# Tuning a nanobody against a cation transporter dimerization domain

The target is a cation transporter dimerization domain-containing protein from Desulfovibrio piger, and the sequence shown may be just one domain of it. The site combines a helix bearing small, nonpolar and charged side chains with a second helix and its adjoining loop.

Target sequence: IDPEERGDVQEEATPAQTAVAELAWKEVEQAVGREPLLCCAHGYHAYTLPVYGLCISFHCCVRHELSVEEAHQLTVRLEKKLRERLPLLGRILIHLEPPRTESAPLGK

Starting nanobody (VHH): EVQLVESGGGVVQPGGSLRLSCAASGSTFADFIVAWYRQAPGKQRELVALIDVYGVEASADSVKGRFTISRVNAKDTVYLQMNSLRPEDTALYYCYMFRVVRGVIEEYWGQGTLVTVSS

Predicted complex (target, then binder):
Amino acid sequence: IDPEERGDVQEEATPAQTAVAELAWKEVEQAVGREPLLCCAHGYHAYTLPVYGLCISFHCCVRHELSVEEAHQLTVRLEKKLRERLPLLGRILIHLEPPRTESAPLGK
Amino acid sequence: EVQLVESGGGVVQPGGSLRLSCAASGSTFADFIVAWYRQAPGKQRELVALIDVYGVEASADSVKGRFTISRVNAKDTVYLQMNSLRPEDTALYYCYMFRVVRGVIEEYWGQGTLVTVSS
């Protein structure tokens, strides 16, 4: 049985989820772009949870390794900024990823 | 008994323009995010453009630069200005609005207004 035929892929976004995703990605890109410790945002996902309502998640790479405390403070700061711009969101989940490794040397 | 009523649809030639209107009754737009969706025959409904409570707008890549959404809260009306229309813009256009109150999504749809772009 094909997983896609049984709906193993995430359910289709509702109209509200689709709309909030469009708004949120602009705000996330701006907020992440103003953070010197972060590079790119990606892996955007909008979803609905009971009690919390509309929620988003996304991933960002850090530019260099951070302590647990630094990473925590960074995510708290970023979440606060996003909630100020998008007060309709119930939960914002931010996945920090490690710095990217250097590219292979010239001469491949 | 909140109702959304779209108007302004019609038949236009490629390259033409139309302005769609969405008027609310029984409630006000002020607290709602408002969007236009469209559905062409045999296709899935897709987001066209939206505007939030602060006036920040977003639009689908397929219409960016050609369509502009605006709101006039004093009139409880949202507009979609459609320029440089193409045959692939032919669809039933729906007004949609929603807000989140204490985690509950409150949403409303209009009945749709037909836009046909043909020579």

All structures and outcomes here come from computational predictions of the interface rather than from measurements. Numbering is sequential along each chain and follows no antibody scheme. Each mutant is built from and compared with the current lead, initially the starting nanobody.

## 1. I105L

The binder's Ile105, in CDR3, packs against target Ala16 and Leu54. Replacing it with leucine gives a mutant that outperforms the start in silico and becomes the current lead.

Leu105 keeps only Ala16, and the interface rearranges. Binder Phe98 and Val100 leave target Leu54, and Phe98 also leaves Leu88. Binder Ile33 reaches target Pro87, Tyr54 meets Arg85, and Asp52 approaches the like-charged Glu27. The benefit may come from this overall reseating.

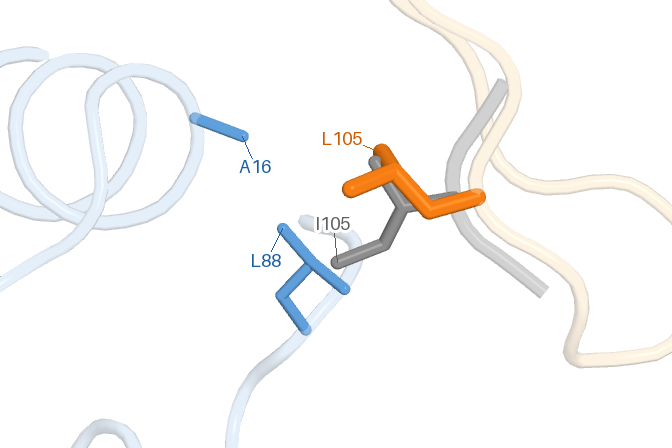
I105L with target Ala16 and Leu88, showing the old side chain in gray, the new one in orange and target residues in blue. Dashes in these pictures mark polar contacts in a single prediction; the discussion ignores those that don't recur across predictions.

## 2. Y96V

Tyr96 in CDR3 lies against target Pro15 and Ala16 and hydrogen-bonds to the Ala16 backbone. With valine here, the nanobody is predicted to bind worse.

Val96 has no lasting contact with the target, probably because it lacks tyrosine's reach and hydroxyl. A new contact between binder Val56 and target Lys26 does not compensate.

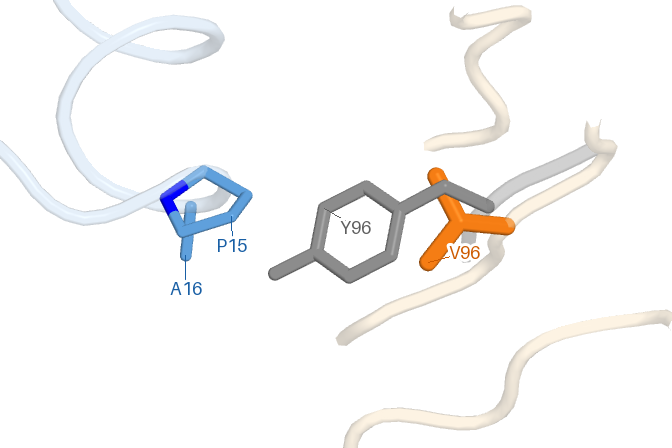
Y96V beside target Pro15 and Ala16.

## 3. L50I

Leu50 in CDR2 rests on target Ala19, Glu22 and Leu23. The isoleucine mutant underperforms by a wide margin in silico.

Ile50 retains Ala19 and Leu23 but loses Glu22, while binder Ile33 separates from target Pro87 and Ala58 from Glu22. The two isomers are equal in size, so isoleucine's particular shape seems to disturb the surrounding fit.

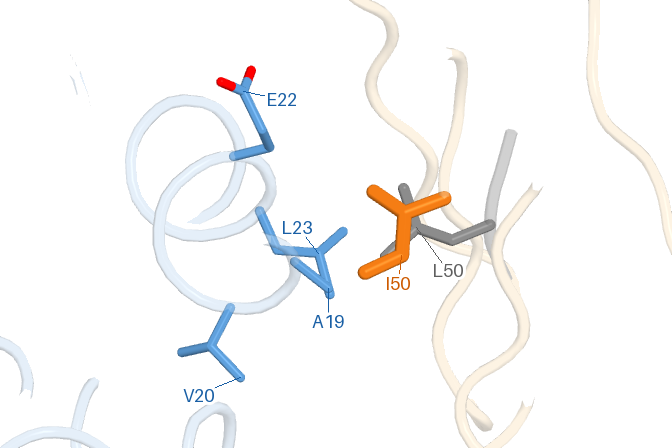
L50I with target Ala19, Val20, Glu22 and Leu23.

## 4. L105S

Leu105 touches target Ala16 in the current lead. Substituting serine makes predicted binding much worse.

Ser105 holds no consistent contact. A short polar side chain presumably cannot replace leucine's nonpolar cover over the alanine.

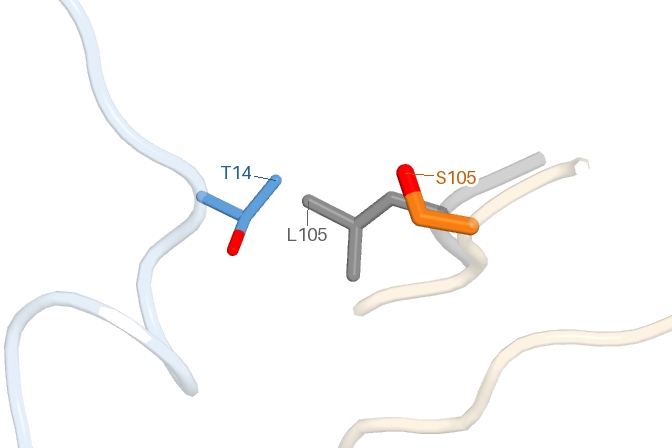
L105S near target Thr14.

## 5. L50H

Histidine replaces Leu50, which contacts target Ala19, Glu22 and Leu23. In silico, this mutant falls far behind the current lead.

No reliable binding arrangement emerges, so its contacts cannot be read. A rigid, polar ring may suit this largely nonpolar patch poorly.

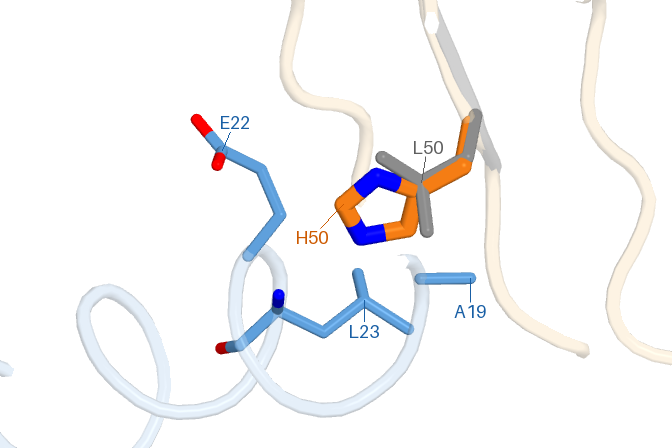
L50H alongside target Ala19, Glu22 and Leu23.

## 6. F98V

Phe98 in CDR3 covers target Ala16, Ala19 and Val20. The valine mutant is predicted to bind far worse.

Its placement on the target is uncertain. Small target side chains leave room for a broad ring, and valine is plausibly too short to fill that space.

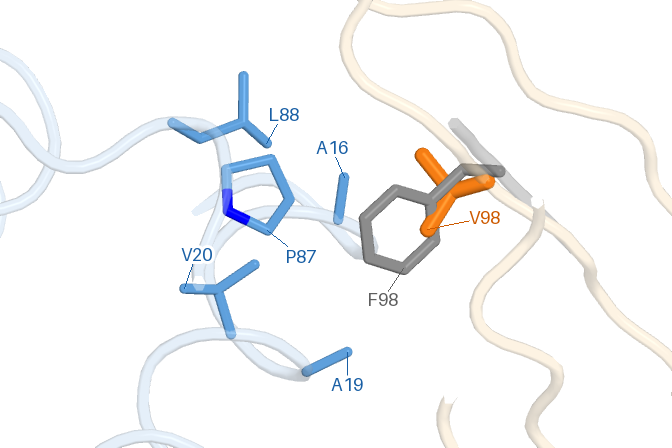
F98V with target Ala16, Ala19, Val20, Pro87 and Leu88.

## 7. F98E

Glutamate takes the place of the Phe98 ring that lies over target Ala16, Ala19 and Val20. The mutant underperforms severely in silico.

The nanobody docks differently, with Glu98 packing against target Thr14 and Ala16 and hydrogen-bonding to Thr14 and the Ala16 backbone. The charge likely favors these polar partners over the nonpolar patch, and the new bonds apparently cannot repay the loss of the earlier fit.

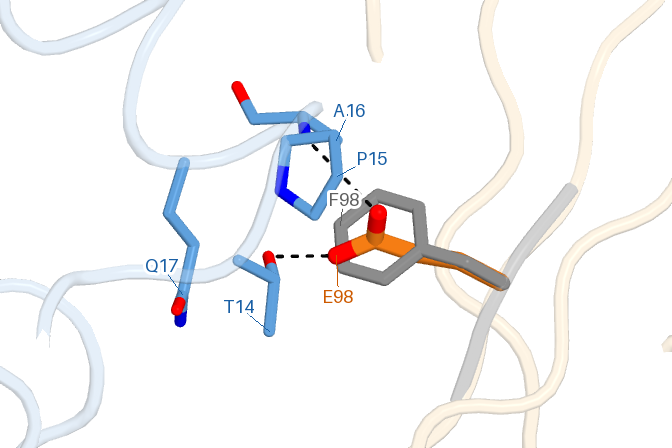
F98E beside target Thr14, Pro15, Ala16 and Gln17.

## 8. Y96I

This substitution puts isoleucine in place of Tyr96, which packs on target Pro15 and Ala16 and bonds to the latter's backbone. Predicted binding is much worse.

The complex cannot be modelled with confidence. Like valine, isoleucine offers neither a ring nor a hydroxyl, suggesting that hydrophobicity alone is insufficient here.

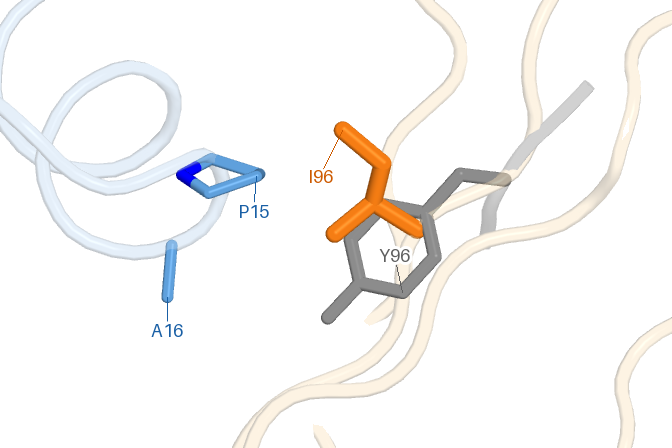
Y96I near target Pro15 and Ala16.

## 9. D52Y

Asp52 in CDR2 touches target Leu23 and sits near Glu27, another negative charge. With tyrosine instead, the nanobody greatly underperforms in silico.

No dependable docking is found. Removing a like charge should ease repulsion, but the bulky ring may crowd the helix, or aspartate may help hold the CDR2 loop in shape.

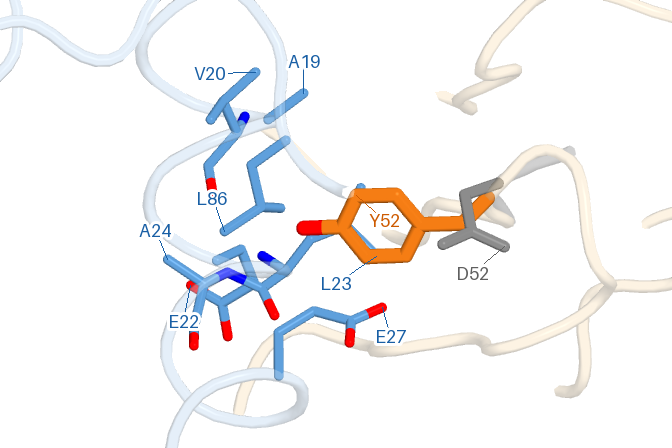
D52Y among target residues including Leu23, Glu27 and Leu86.

## 10. F98W

Tryptophan replaces Phe98 over target Ala16, Ala19 and Val20. This mutant is predicted to bind far worse than the current lead.

The model gives no trustworthy orientation. Tryptophan is still aromatic, so its larger double ring may simply exceed the available room.

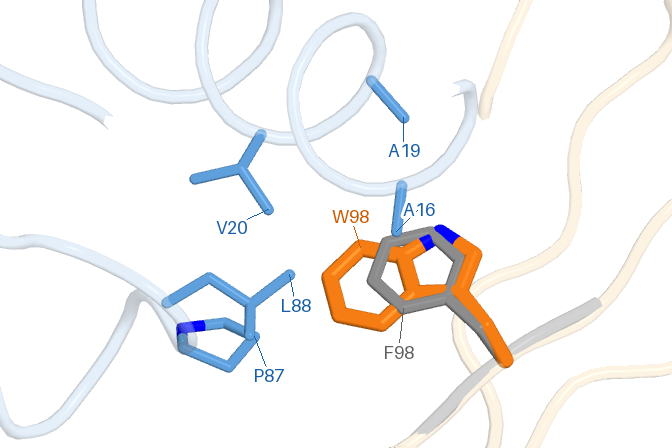
F98W with target Ala16, Ala19, Val20, Pro87 and Leu88.

## 11. F98N

Phe98, the partner of target Ala16, Ala19 and Val20, becomes asparagine. The result is a large drop in predicted binding.

Again the binding mode is unresolved. A small amide seems a poor match for these nonpolar groups. With the other substitutions here, this suggests that position 98 needs both phenylalanine's size and its hydrophobicity.

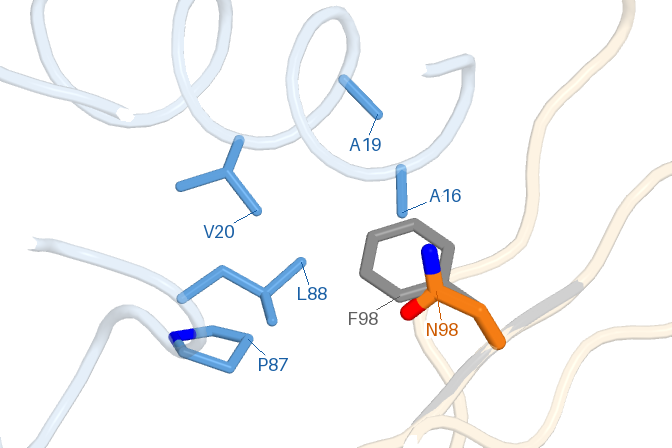
F98N facing target Ala16, Ala19, Val20, Pro87 and Leu88.

## 12. V56F

Val56 in CDR2 only grazes target Leu23, Lys26, Glu27, Gln30 and Arg85. The phenylalanine mutant performs about the same in silico, and the current lead stays.

Phe56 packs against target Glu27 and Gln30. There is evidently room for a ring, but it may gain little from these polar neighbors.

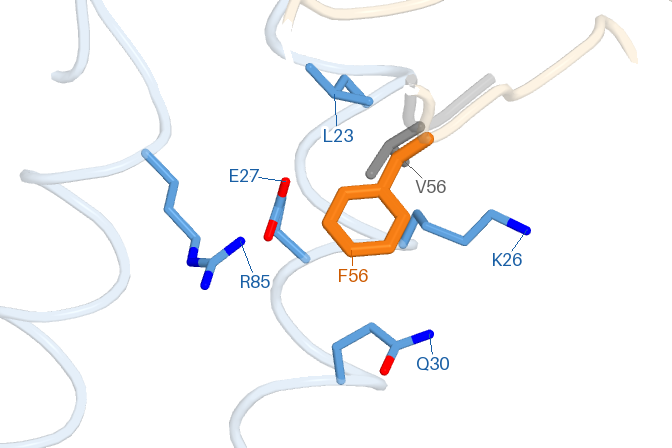
V56F with target Leu23, Lys26, Glu27, Gln30 and Arg85.

## 13. V56L

Leucine replaces Val56, with its glancing contacts to target Leu23, Lys26, Glu27, Gln30 and Arg85. The mutant is predicted to bind better, and I105L/V56L becomes the current lead.

Leu56 settles against target Lys26 and Glu27. Charged residues have nonpolar carbon stems, and leucine probably reaches these better than valine while fitting them better than a flat ring.

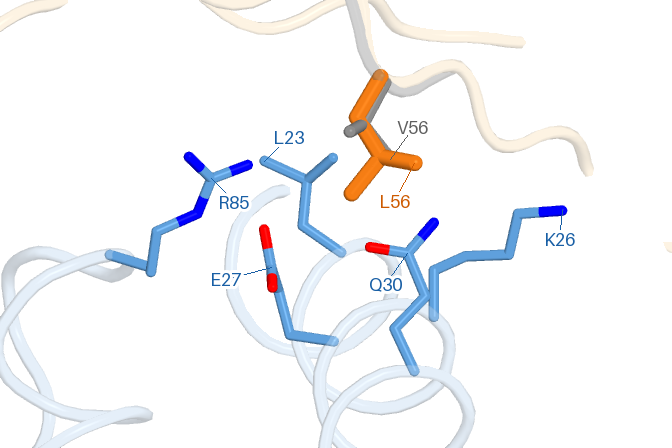
V56L beside target Leu23, Lys26, Glu27, Gln30 and Arg85.

## 14. L105V

Leu105, still resting on target Ala16, is changed to valine. The mutant underperforms the current lead heavily in silico.

Val105 keeps Ala16, but binder Ile33 and Val100 both lose target Pro87. Touching Ala16 is therefore not enough. Leucine's length and shape may seat the nanobody so that these other residues reach the target loop.

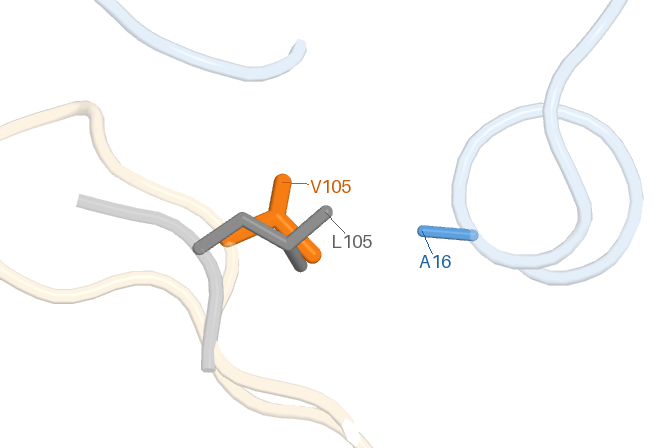
L105V next to target Ala16.

## 15. L50V

Valine replaces Leu50 against target Ala19, Glu22 and Leu23. This mutant outperforms the current lead in silico, so I105L/V56L/L50V is carried forward.

Val50 retains all three partners, and the contacts alone do not explain the gain. A compact side chain may let the helix sit more comfortably. Valine and isoleucine both branch near the backbone, so branching alone cannot account for the L50I result, although that mutant also lacked Leu56.

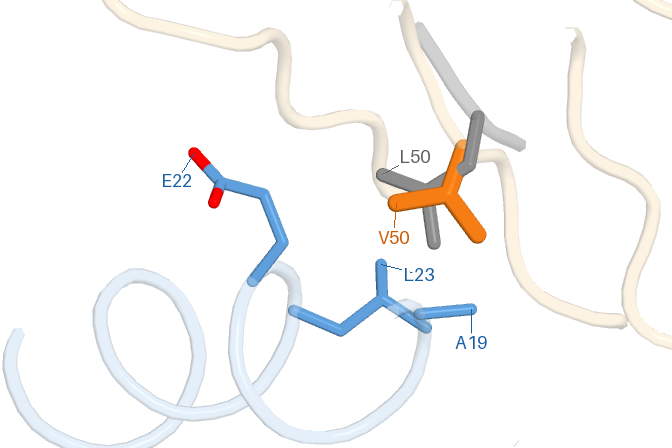
L50V with target Ala19, Glu22 and Leu23.

## 16. A58E

Ala58 in CDR2 packs against target Glu22. With glutamate here, the nanobody is predicted to bind much worse.

Glu58 still touches Glu22 but brings a like charge to it, and binder Asp61 now lies close by as well. Binder Ile33 moves from target Pro87 to Leu88, Tyr54 gains Pro87, and Asp52 leaves Leu23 and Glu27. Repulsion at Glu22 probably drives this shift.

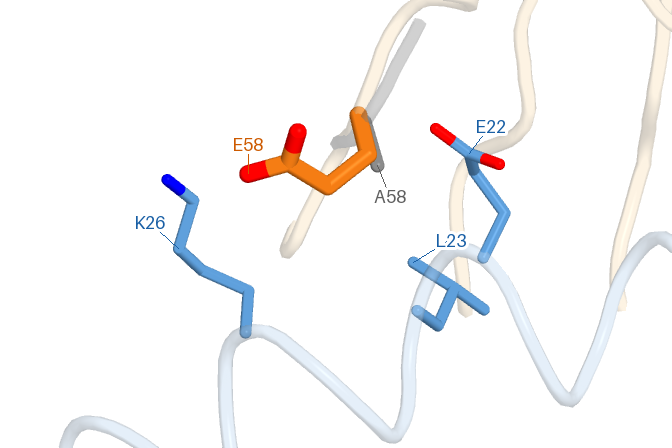
A58E near target Glu22, Leu23 and Lys26.

## The resulting design

The best design overall is L50V/V56L/I105L. It far outperforms the starting nanobody in silico, and its interface is predicted with confidence.

Final sequence: EVQLVESGGGVVQPGGSLRLSCAASGSTFADFIVAWYRQAPGKQRELVAVIDVYGLEASADSVKGRFTISRVNAKDTVYLQMNSLRPEDTALYYCYMFRVVRGVLEEYWGQGTLVTVSS

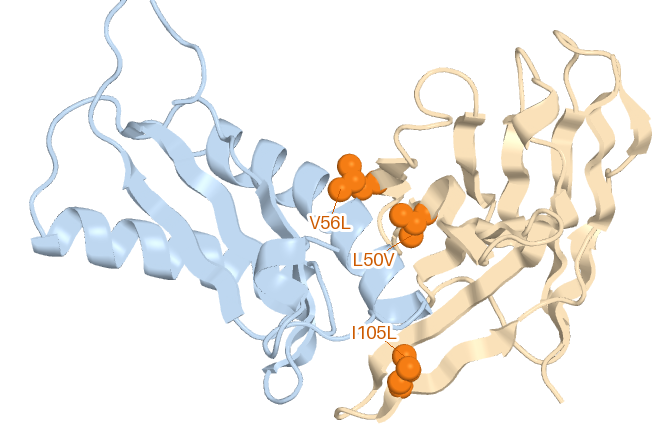
The final complex, with the target in pale blue, the binder in pale orange and the side chains that differ from the start as orange spheres.

## What this target wants from a binder

Around target Pro15 to Val20, the predictions favor closely fitted CDR3 side chains: tyrosine at 96 for packing and a backbone hydrogen bond, phenylalanine at 98 over the small nonpolar residues, and leucine at 105 against Ala16. Binder framework residues Tyr37 and Trp109 also contact Pro15, and Leu47 meets Thr18 and Glu22, though none of these was varied.

Farther along the helix, they favor compact CDR2 residues: valine at 50 against target Ala19, Glu22 and Leu23, and alanine at 58 beside Glu22. Leucine at 56 supplies the reach to Lys26 and Glu27. Binder Asp52 forms a salt bridge with target Arg85 in the final model, despite nearby Glu27. Binder Ile33 and Val100 pack against target Pro87, a contact weakened in several poorer mutants.

The predictions argue against valine or isoleucine at 96, shorter side chains at 105, and smaller, larger or polar replacements at 98. They also disfavor isoleucine or histidine at 50, tyrosine at 52, and added negative charge facing target Glu22.